# Reshaping a nanobody against a Georgenia glutaredoxin

An aspartate on a helix, next to a β-strand, marks the binding site on this glutaredoxin from Georgenia. All structures and binding effects here are computed, not measured, and may be mistaken.

Target sequence: MSTSPARVTVVTAPGCPFYAGVVNTLDKLAERHDLTVIEVLAQTPEGMVLVDEFRPAMMPLVLVDGVYFSEGVLPAERLEQRLAETRSA

Starting nanobody: QVQLVESGGGLVQAGGSLRLSCGASGTDVIILLMGWYRQASGKQRELVASIYSSGNIEYADSVKGRFTISRDNAKNTVYLQMNSLKPEDTAVYYCKATVRRGNERLYYWGQGTQVTVSS

The two are predicted to dock like this:
């Protein structure tokens, strides 16, 4: 228990068609990995800062530990590999 | 932070019943869903049953008709009534809570309780 959970930030807009799938994927990954999901709406002050910084073409924007990871559909297998590599190092 | 306390595990003969309970405690959180997972020796942890704050319920196919999840709304406590138990149900059973704290979605696990079904 000496490592912090991975922080997965999900920036989304109201009605985004990929949002439920992204959250469901993260809930399932949380069964095997220590992570926290930070949910941010794009129209909030925090969301506007992230959208301006990362300029995603699609929502949701997904960051892992503050670093760009994906937008739109969440690639679950790639994220799981990233989570395993980051926490083992 | 959230703490989950499980109870009700034990040894039971095939065909018997057990009732598991899991109480959640914590400050500044909204519980979104609670559920039961199990892990048999050498296998991956699998979902058994979940109950959402809305009252919606999901079951694994392997337990439908035999297990019932329920919630005491007043106490943030979920129960798993396990009937018609089979040796294949032998596992460590974990309570899980998915919660919201502000804009964070957090996942908490209990310590697990052993259920052993003898033939």
């Amino acid at each position: 228990m000496s490592t912090s959970p991975a922080r997965v930030t999900v920036v989304t807009a109201p009605g985004c068609p990929f949002y439920a799938g992204v959250v469901n994927t993260l809930d399932k990954l949380a069964e095997r990995h220590d992570l926290t999901v930070i949910e941010v709406l794009a129209q909030t002050p925090e969301g506007m800062v992230l959208v301006d910084e990362f300029r995603p073409a699609m929502m949701p924007l997904v960051l892992v530990d503050g670093v760009y990871f994906s937008e739109g559909v969440l690639p679950a297998e790639r994220l799981e590999q990233r989570l395993a590599e980051t926490r083992s190092a | 932070q959230v703490q989950l306390v499980e109870s009700g595990g034990g040894l039971v003969q095939a065909g018997g019943s057990l009732r598991l309970s899991c109480g959640a405690s914590g400050t500044d959180v909204i519980i979104l869903l609670m559920g039961w997972y199990r892990q048999a020796s050498g296998k991956q942890r699998e979902l058994v049953a979940s109950i959402y704050s809305s009252g919606n319920i999901e079951y694994a196919d392997s337990v439908k008709g035999r297990f019932t999840i329920s919630r005491d709304n007043a106490k943030n406590t979920v129960y798993l009534q396990m009937n018609s138990l089979k040796p294949e149900d032998t596992a460590v059973y974990y309570c899980k809570a998915t919660v919201r704290r502000g804009n964070e979605r957090l996942y908490y696990w209990g310590q697990g309780t052993q259920v052993t079904v003898s033939s």

Residues are numbered sequentially along each chain, not by an antibody scheme. The aspartate is target Asp27. The nanobody's CDR3 loop lies along the neighboring strand, pairing backbones with target Val37 and Glu39, while framework Tyr37 and Trp109 meet target Glu31. Every change is made in the nanobody, and each variant is built on and compared with the running best, initially the starting design.

## p.Ile57Leu and p.Lys96Arg

Ile57 in CDR2 has no lasting target contact, and Lys96 in CDR3 only grazes target Asp27 and Glu31. What do leucine and arginine do here?

Computed binding goes up, and both changes are kept. Leu57 stays off the target, while Arg96 hydrogen-bonds to the backbone of target Ala30 and rests against Glu31. Binder Asn103 adds a hydrogen bond to the backbone of target Glu39. Arginine's broad, positive tip plausibly suits this acidic helix, though neither change is tested alone.

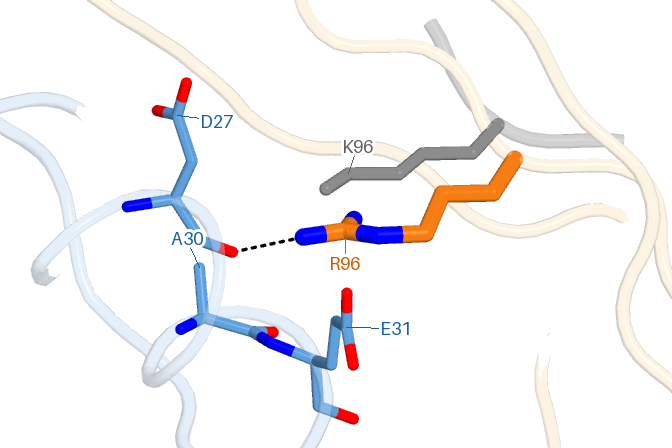
The p.Lys96Arg change near target Asp27, Ala30 and Glu31, with the old side chain gray, the new one orange and target residues blue. Only one of the repeated predictions is pictured each time, with dashes for its possible hydrogen bonds; only those that persist from model to model count as bonds in the text.

## p.Arg105His and p.Tyr107His

In CDR3, Arg105 forms salt bridges with target Asp27 and Glu39, lies against Val23 and Val37, and pairs backbones with Val37. Tyr107 hydrogen-bonds to target Asp27 and covers it along with Ala30, Leu35 and Val37. How do histidines compare?

The variant ranks far worse, with no reliable binding pose. Histidine is shorter than either residue and mostly uncharged, so it probably replaces neither well.

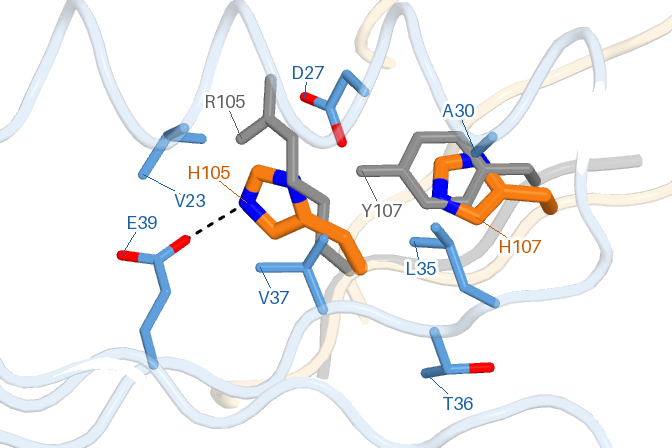
The p.Arg105His and p.Tyr107His changes near target Asp27, Val37 and Glu39.

## p.Glu104Trp

Glu104 in CDR3 brushes target Arg7, Thr36, Val37 and Ile38. What does a large ring do here?

It is predicted to be harmless but no real help, and is not kept. Trp104 settles against target Ile38, and binder Arg100 hydrogen-bonds to target Tyr19. However, binder Arg96, Asn103 and Leu106 each give up some contact, so gains and losses may cancel.

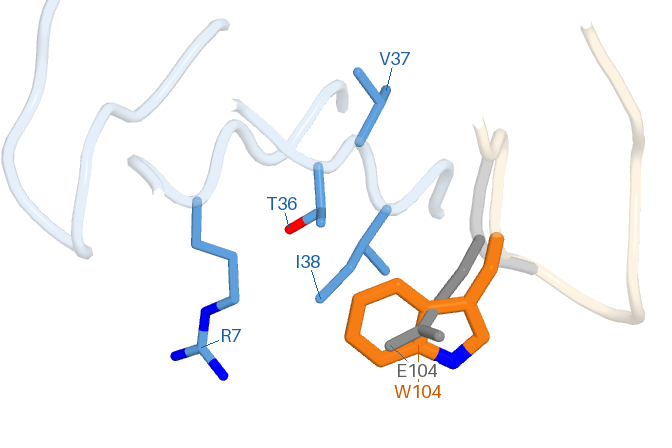
The p.Glu104Trp change beside target Arg7, Thr36, Val37 and Ile38.

## p.Thr98Val and p.Tyr107Arg

Thr98 in CDR3 skims target Asp27, while Tyr107 bonds to it and covers the adjoining nonpolar patch. What follows with valine and arginine?

The pair is computed to be highly unfavorable, and the pose becomes uncertain. Arginine could complement the aspartate, but probably fits the nonpolar patch poorly.

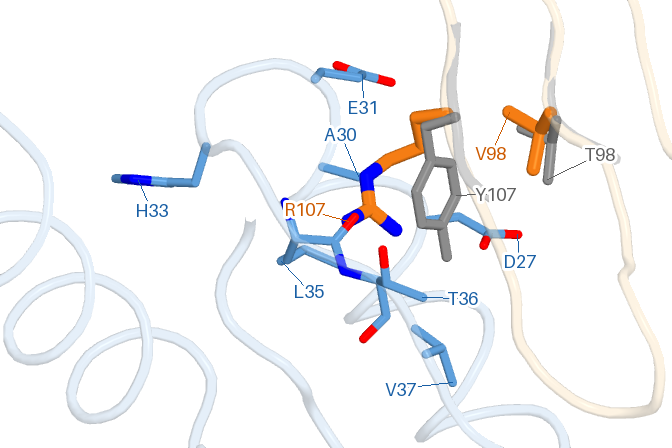
The p.Thr98Val and p.Tyr107Arg changes, laid onto the earlier design's pose, near target Asp27, Ala30, Leu35 and Val37.

## p.Thr98Val

What happens if only Thr98, at the edge of target Asp27, becomes valine?

This variant ranks better and becomes the running best. Val98 sits against target Asp27, and binder Arg96 gains a salt bridge with target Glu31, although Asn103 loses its added hydrogen bond. Swapping a hydroxyl for a methyl may give a snugger fit. The result also points to p.Tyr107Arg as the cause of the previous drop.

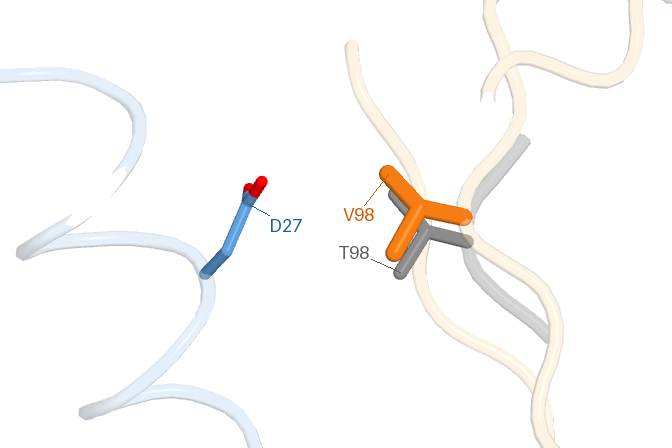
The p.Thr98Val change beside target Asp27.

## p.Val29Leu and p.Arg100Trp

Neither Val29 in CDR1 nor Arg100 in CDR3 keeps in contact with the target. What do larger nonpolar groups bring?

Computed binding goes down sharply. Leu29 remains off the target, and Trp100 lies against target Glu39. These contacts do not explain so large a fall.

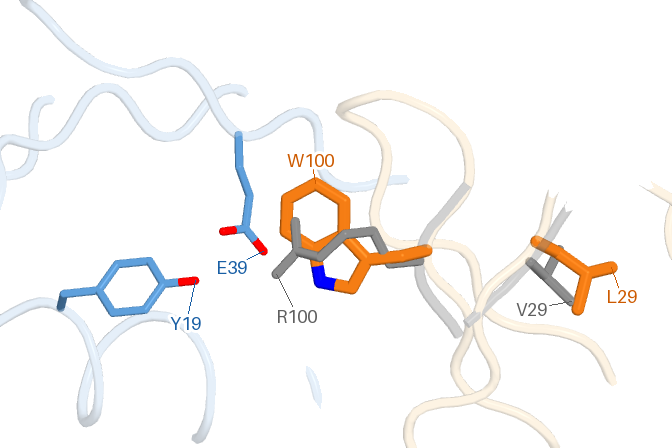
The p.Val29Leu and p.Arg100Trp variant, with target Tyr19 and Glu39.

## p.Arg100Trp

How does replacing the noncontacting Arg100 fare by itself?

The change is predicted to be harmful, though less so than the pair, suggesting that p.Val29Leu adds a cost. Trp100 again meets target Glu39. Losing a positive charge near an acidic surface may outweigh that contact.

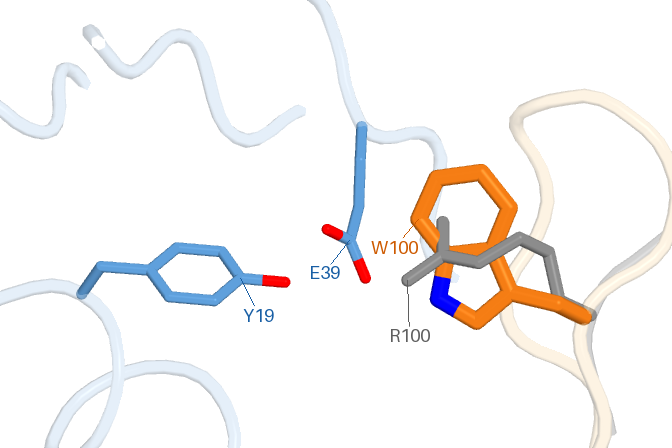
The p.Arg100Trp change near target Tyr19 and Glu39.

## p.Met34Leu and p.Arg100Trp

Met34 in CDR1, like Arg100, makes no steady contact. What if leucine here accompanies the tryptophan?

The variant ranks worse. Leu34 stays clear of the target and Trp100 rests on target Glu39, so the tryptophan's penalty seems to persist.

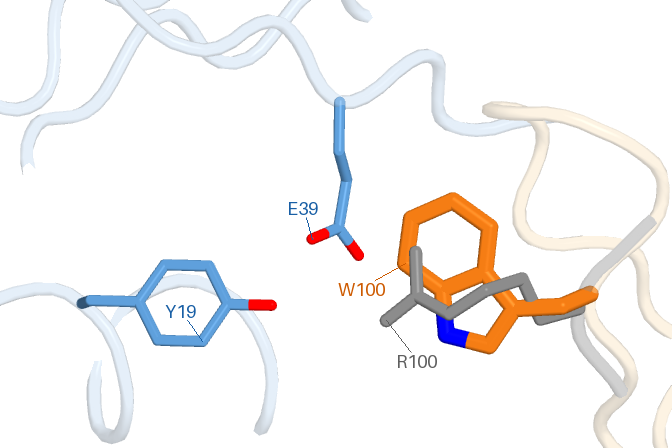
The p.Arg100Trp change in this variant, near target Tyr19 and Glu39.

## p.Ser54Asp

Ser54 in CDR2 lies away from the target. Does a negative charge there matter?

Computed binding holds about level, and the change is not kept. Asp54 also makes no lasting contact, and is probably too distant to matter.

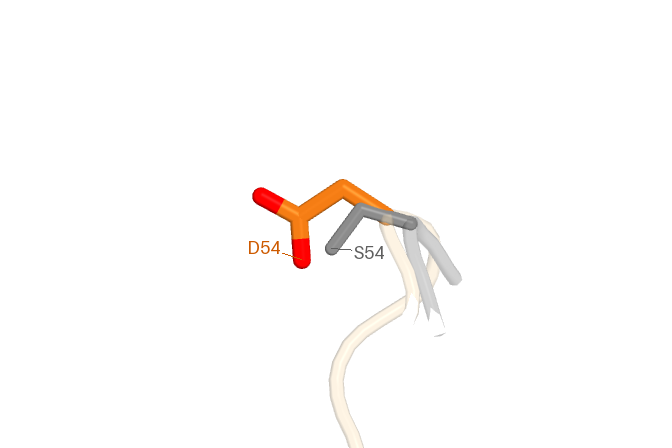
The p.Ser54Asp change, with no target residue close enough to draw.

## p.Leu33Asn and p.Arg100Trp

Leu33 in CDR1 grazes target Asp27, and Arg100 has no steady partner. How do asparagine and tryptophan combine?

Together they are computed to be unfavorable. Asn33 still only grazes target Asp27, Trp100 meets Glu39, and binder Glu104 leans on target Ile38. The outcome resembles p.Arg100Trp alone, making that the likely cause.

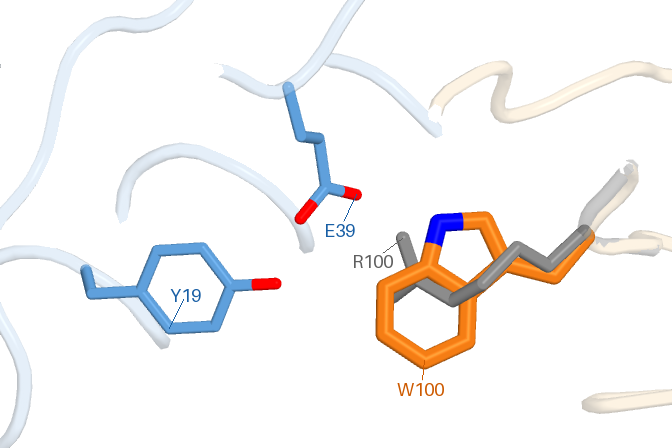
The p.Arg100Trp change in this variant, beside target Tyr19 and Glu39.

## p.Leu33Asn and p.Tyr52Trp

Leu33 lightly meets target Asp27, while Tyr52 in CDR2 has no regular contact. What comes of changing both?

The pair is predicted to be helpful, and both changes join the running best. Asn33 withdraws from the target, Trp52 just reaches target Asp27, and binder Arg96 loses its salt bridge with target Glu31. The contacts do not account for the gain, and neither change can be credited alone.

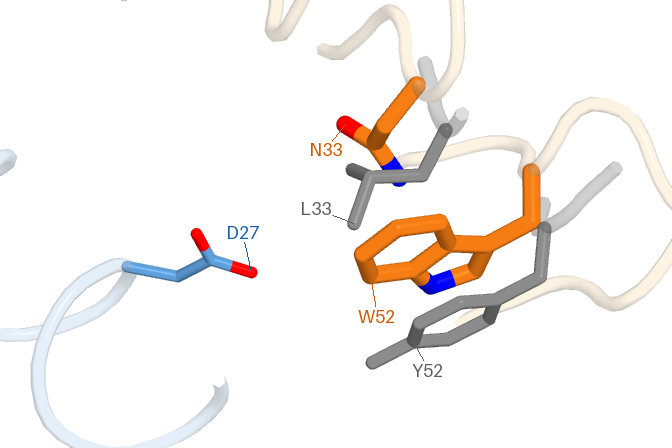
The p.Leu33Asn and p.Tyr52Trp changes near target Asp27.

## p.Leu106Ile and p.Tyr107Lys

Leu106 in CDR3 rests on target Thr36, and Tyr107 spans Asp27 and the nonpolar patch. How do isoleucine and lysine fare?

Computed binding goes down steeply, and no dependable pose emerges. Lysine, like arginine, probably cannot stand in for a flat ring, though isoleucine may contribute to the loss.

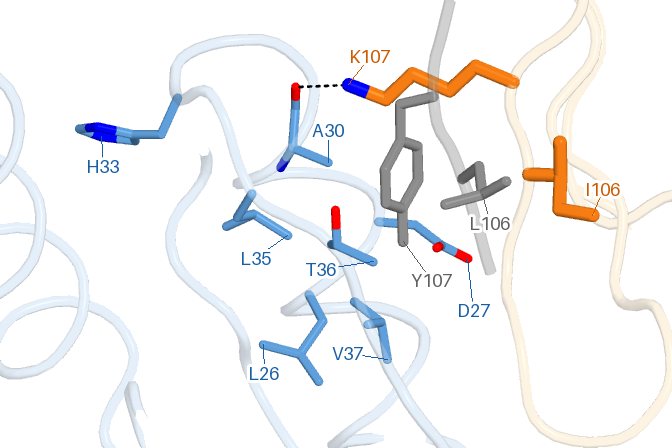
The p.Leu106Ile and p.Tyr107Lys changes near target Asp27, Leu35, Thr36 and Val37.

## p.Arg105Lys

Arg105 bridges target Asp27 and Glu39 while lying over Val23 and Val37. What does another positive residue do?

Lysine ranks far worse. It keeps the Asp27 salt bridge and the backbone pairing with Val37, but loses the Glu39 bridge and the packing on the valines. Arginine's longer reach and wide, flat tip seem to matter beyond its charge.

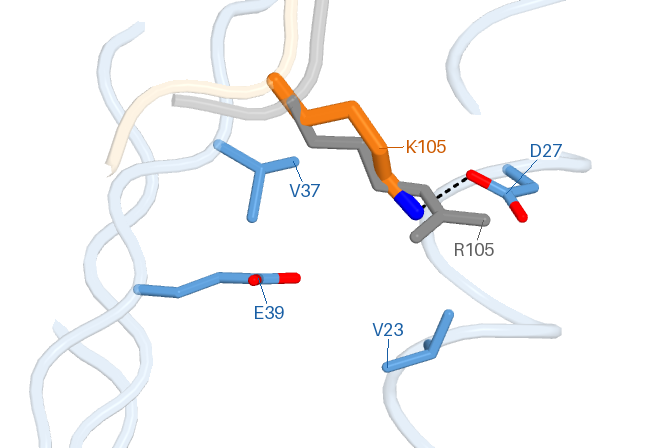
The p.Arg105Lys change among target Val23, Asp27, Val37 and Glu39.

## p.Leu106Thr and p.Tyr107Asn

Leu106 covers target Thr36, and Tyr107 covers Asp27, Ala30, Leu35 and Val37. What about smaller, polar residues?

They are predicted to be very harmful, leaving the pose unresolved. Both can hydrogen-bond, but they likely leave too much nonpolar surface uncovered.

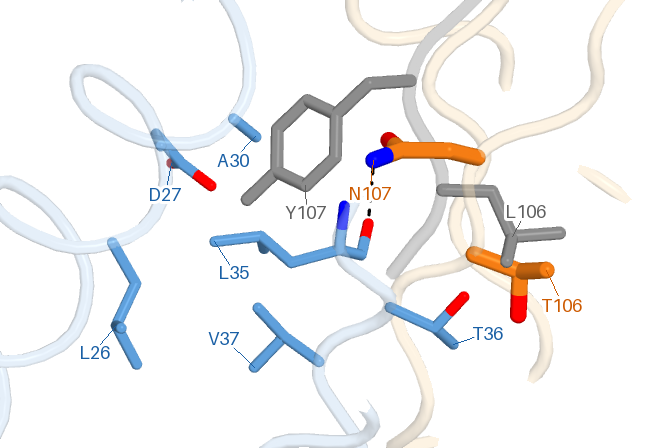
The p.Leu106Thr and p.Tyr107Asn changes near target Asp27, Leu35, Thr36 and Val37.

## p.Arg105Tyr and p.Tyr107Asn

Arg105 and Tyr107 both engage target Asp27 and Val37. What if tyrosine moves to 105 and asparagine takes 107?

The variant ranks far worse and has no trustworthy pose. Tyrosine cannot form arginine's salt bridges, and asparagine is probably too small to replace the ring.

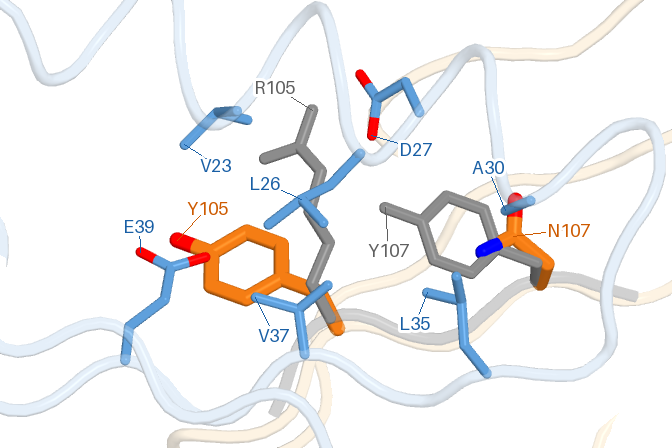
The p.Arg105Tyr and p.Tyr107Asn changes, laid onto the earlier design's pose, near target Asp27, Val37 and Glu39.

## p.Arg96Gln and p.Tyr107Phe

In the running best, Arg96 hydrogen-bonds to the backbone of target Asp27, which also bonds with Tyr107. What follows from removing the charge and the hydroxyl?

Computed binding goes down, though less than with other replacements of Tyr107. Phe107 preserves the packing but not the hydrogen bond, and Gln96 loses steady contact. Binder Tyr37 loses its hydrogen bond to target Glu31, whose backbone now bonds to binder Arg45. The ring probably preserves the pose, while either change could explain the decline.

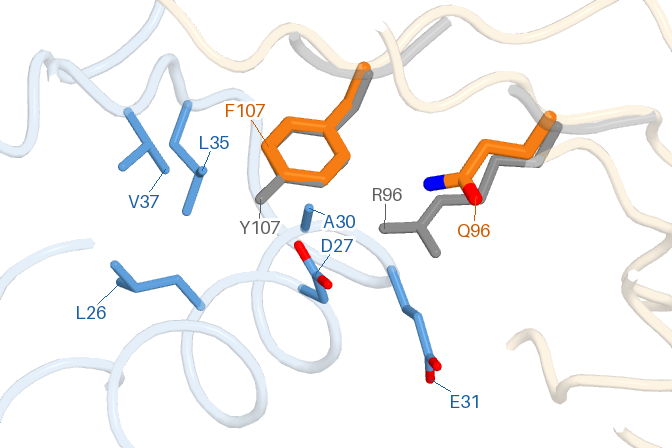
The p.Arg96Gln and p.Tyr107Phe changes near target Asp27, Ala30, Glu31, Leu35 and Val37.

## p.Glu104Trp and p.Arg105Gln

Glu104 now forms a salt bridge with target Arg7 and rests on Thr36, while Arg105 bridges Asp27 and Glu39. How do neutral replacements perform?

They are computed to be strongly unfavorable, with no reliable pose. Tryptophan at 104 is tolerated in an earlier design, so losing Arg105 is the likelier cause.

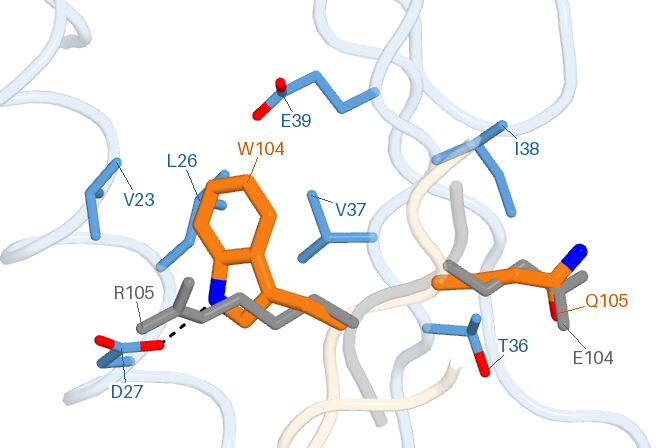
The p.Glu104Trp and p.Arg105Gln changes near target Asp27, Val37, Ile38 and Glu39.

## The resulting design

The best design carries p.Leu33Asn, p.Tyr52Trp, p.Ile57Leu, p.Lys96Arg and p.Thr98Val. It ranks far better than the start, and its interface is predicted with confidence.

Final nanobody: QVQLVESGGGLVQAGGSLRLSCGASGTDVIILNMGWYRQASGKQRELVASIWSSGNLEYADSVKGRFTISRDNAKNTVYLQMNSLKPEDTAVYYCRAVVRRGNERLYYWGQGTQVTVSS

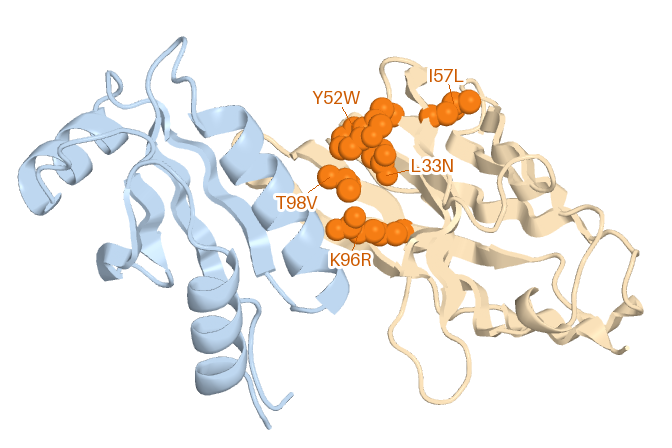
The final complex, with the target pale blue, the nanobody pale orange and the changed side chains as orange spheres.

## What this target wants

The predictions favor a CDR3 that pairs backbones with the target strand and grips Asp27 from binder positions 105 and 107. Position 105 calls for arginine, linking target Asp27 and Glu39 over Val23 and Val37. Position 107 calls for a large aromatic ring over target Ala30, Leu35 and Val37, with tyrosine also bonding to Asp27.

Around this core, binder Glu104 and Leu106 meet the target strand, and framework Tyr37 and Trp109 hold target Glu31. The modelled gains come at the margins: valine at 98, arginine at 96 with leucine at 57, and asparagine at 33 with tryptophan at 52.

The predictions argue against replacing Arg105, even with lysine, against small or charged residues at 107, and against tryptophan at 100, despite the contact it adds.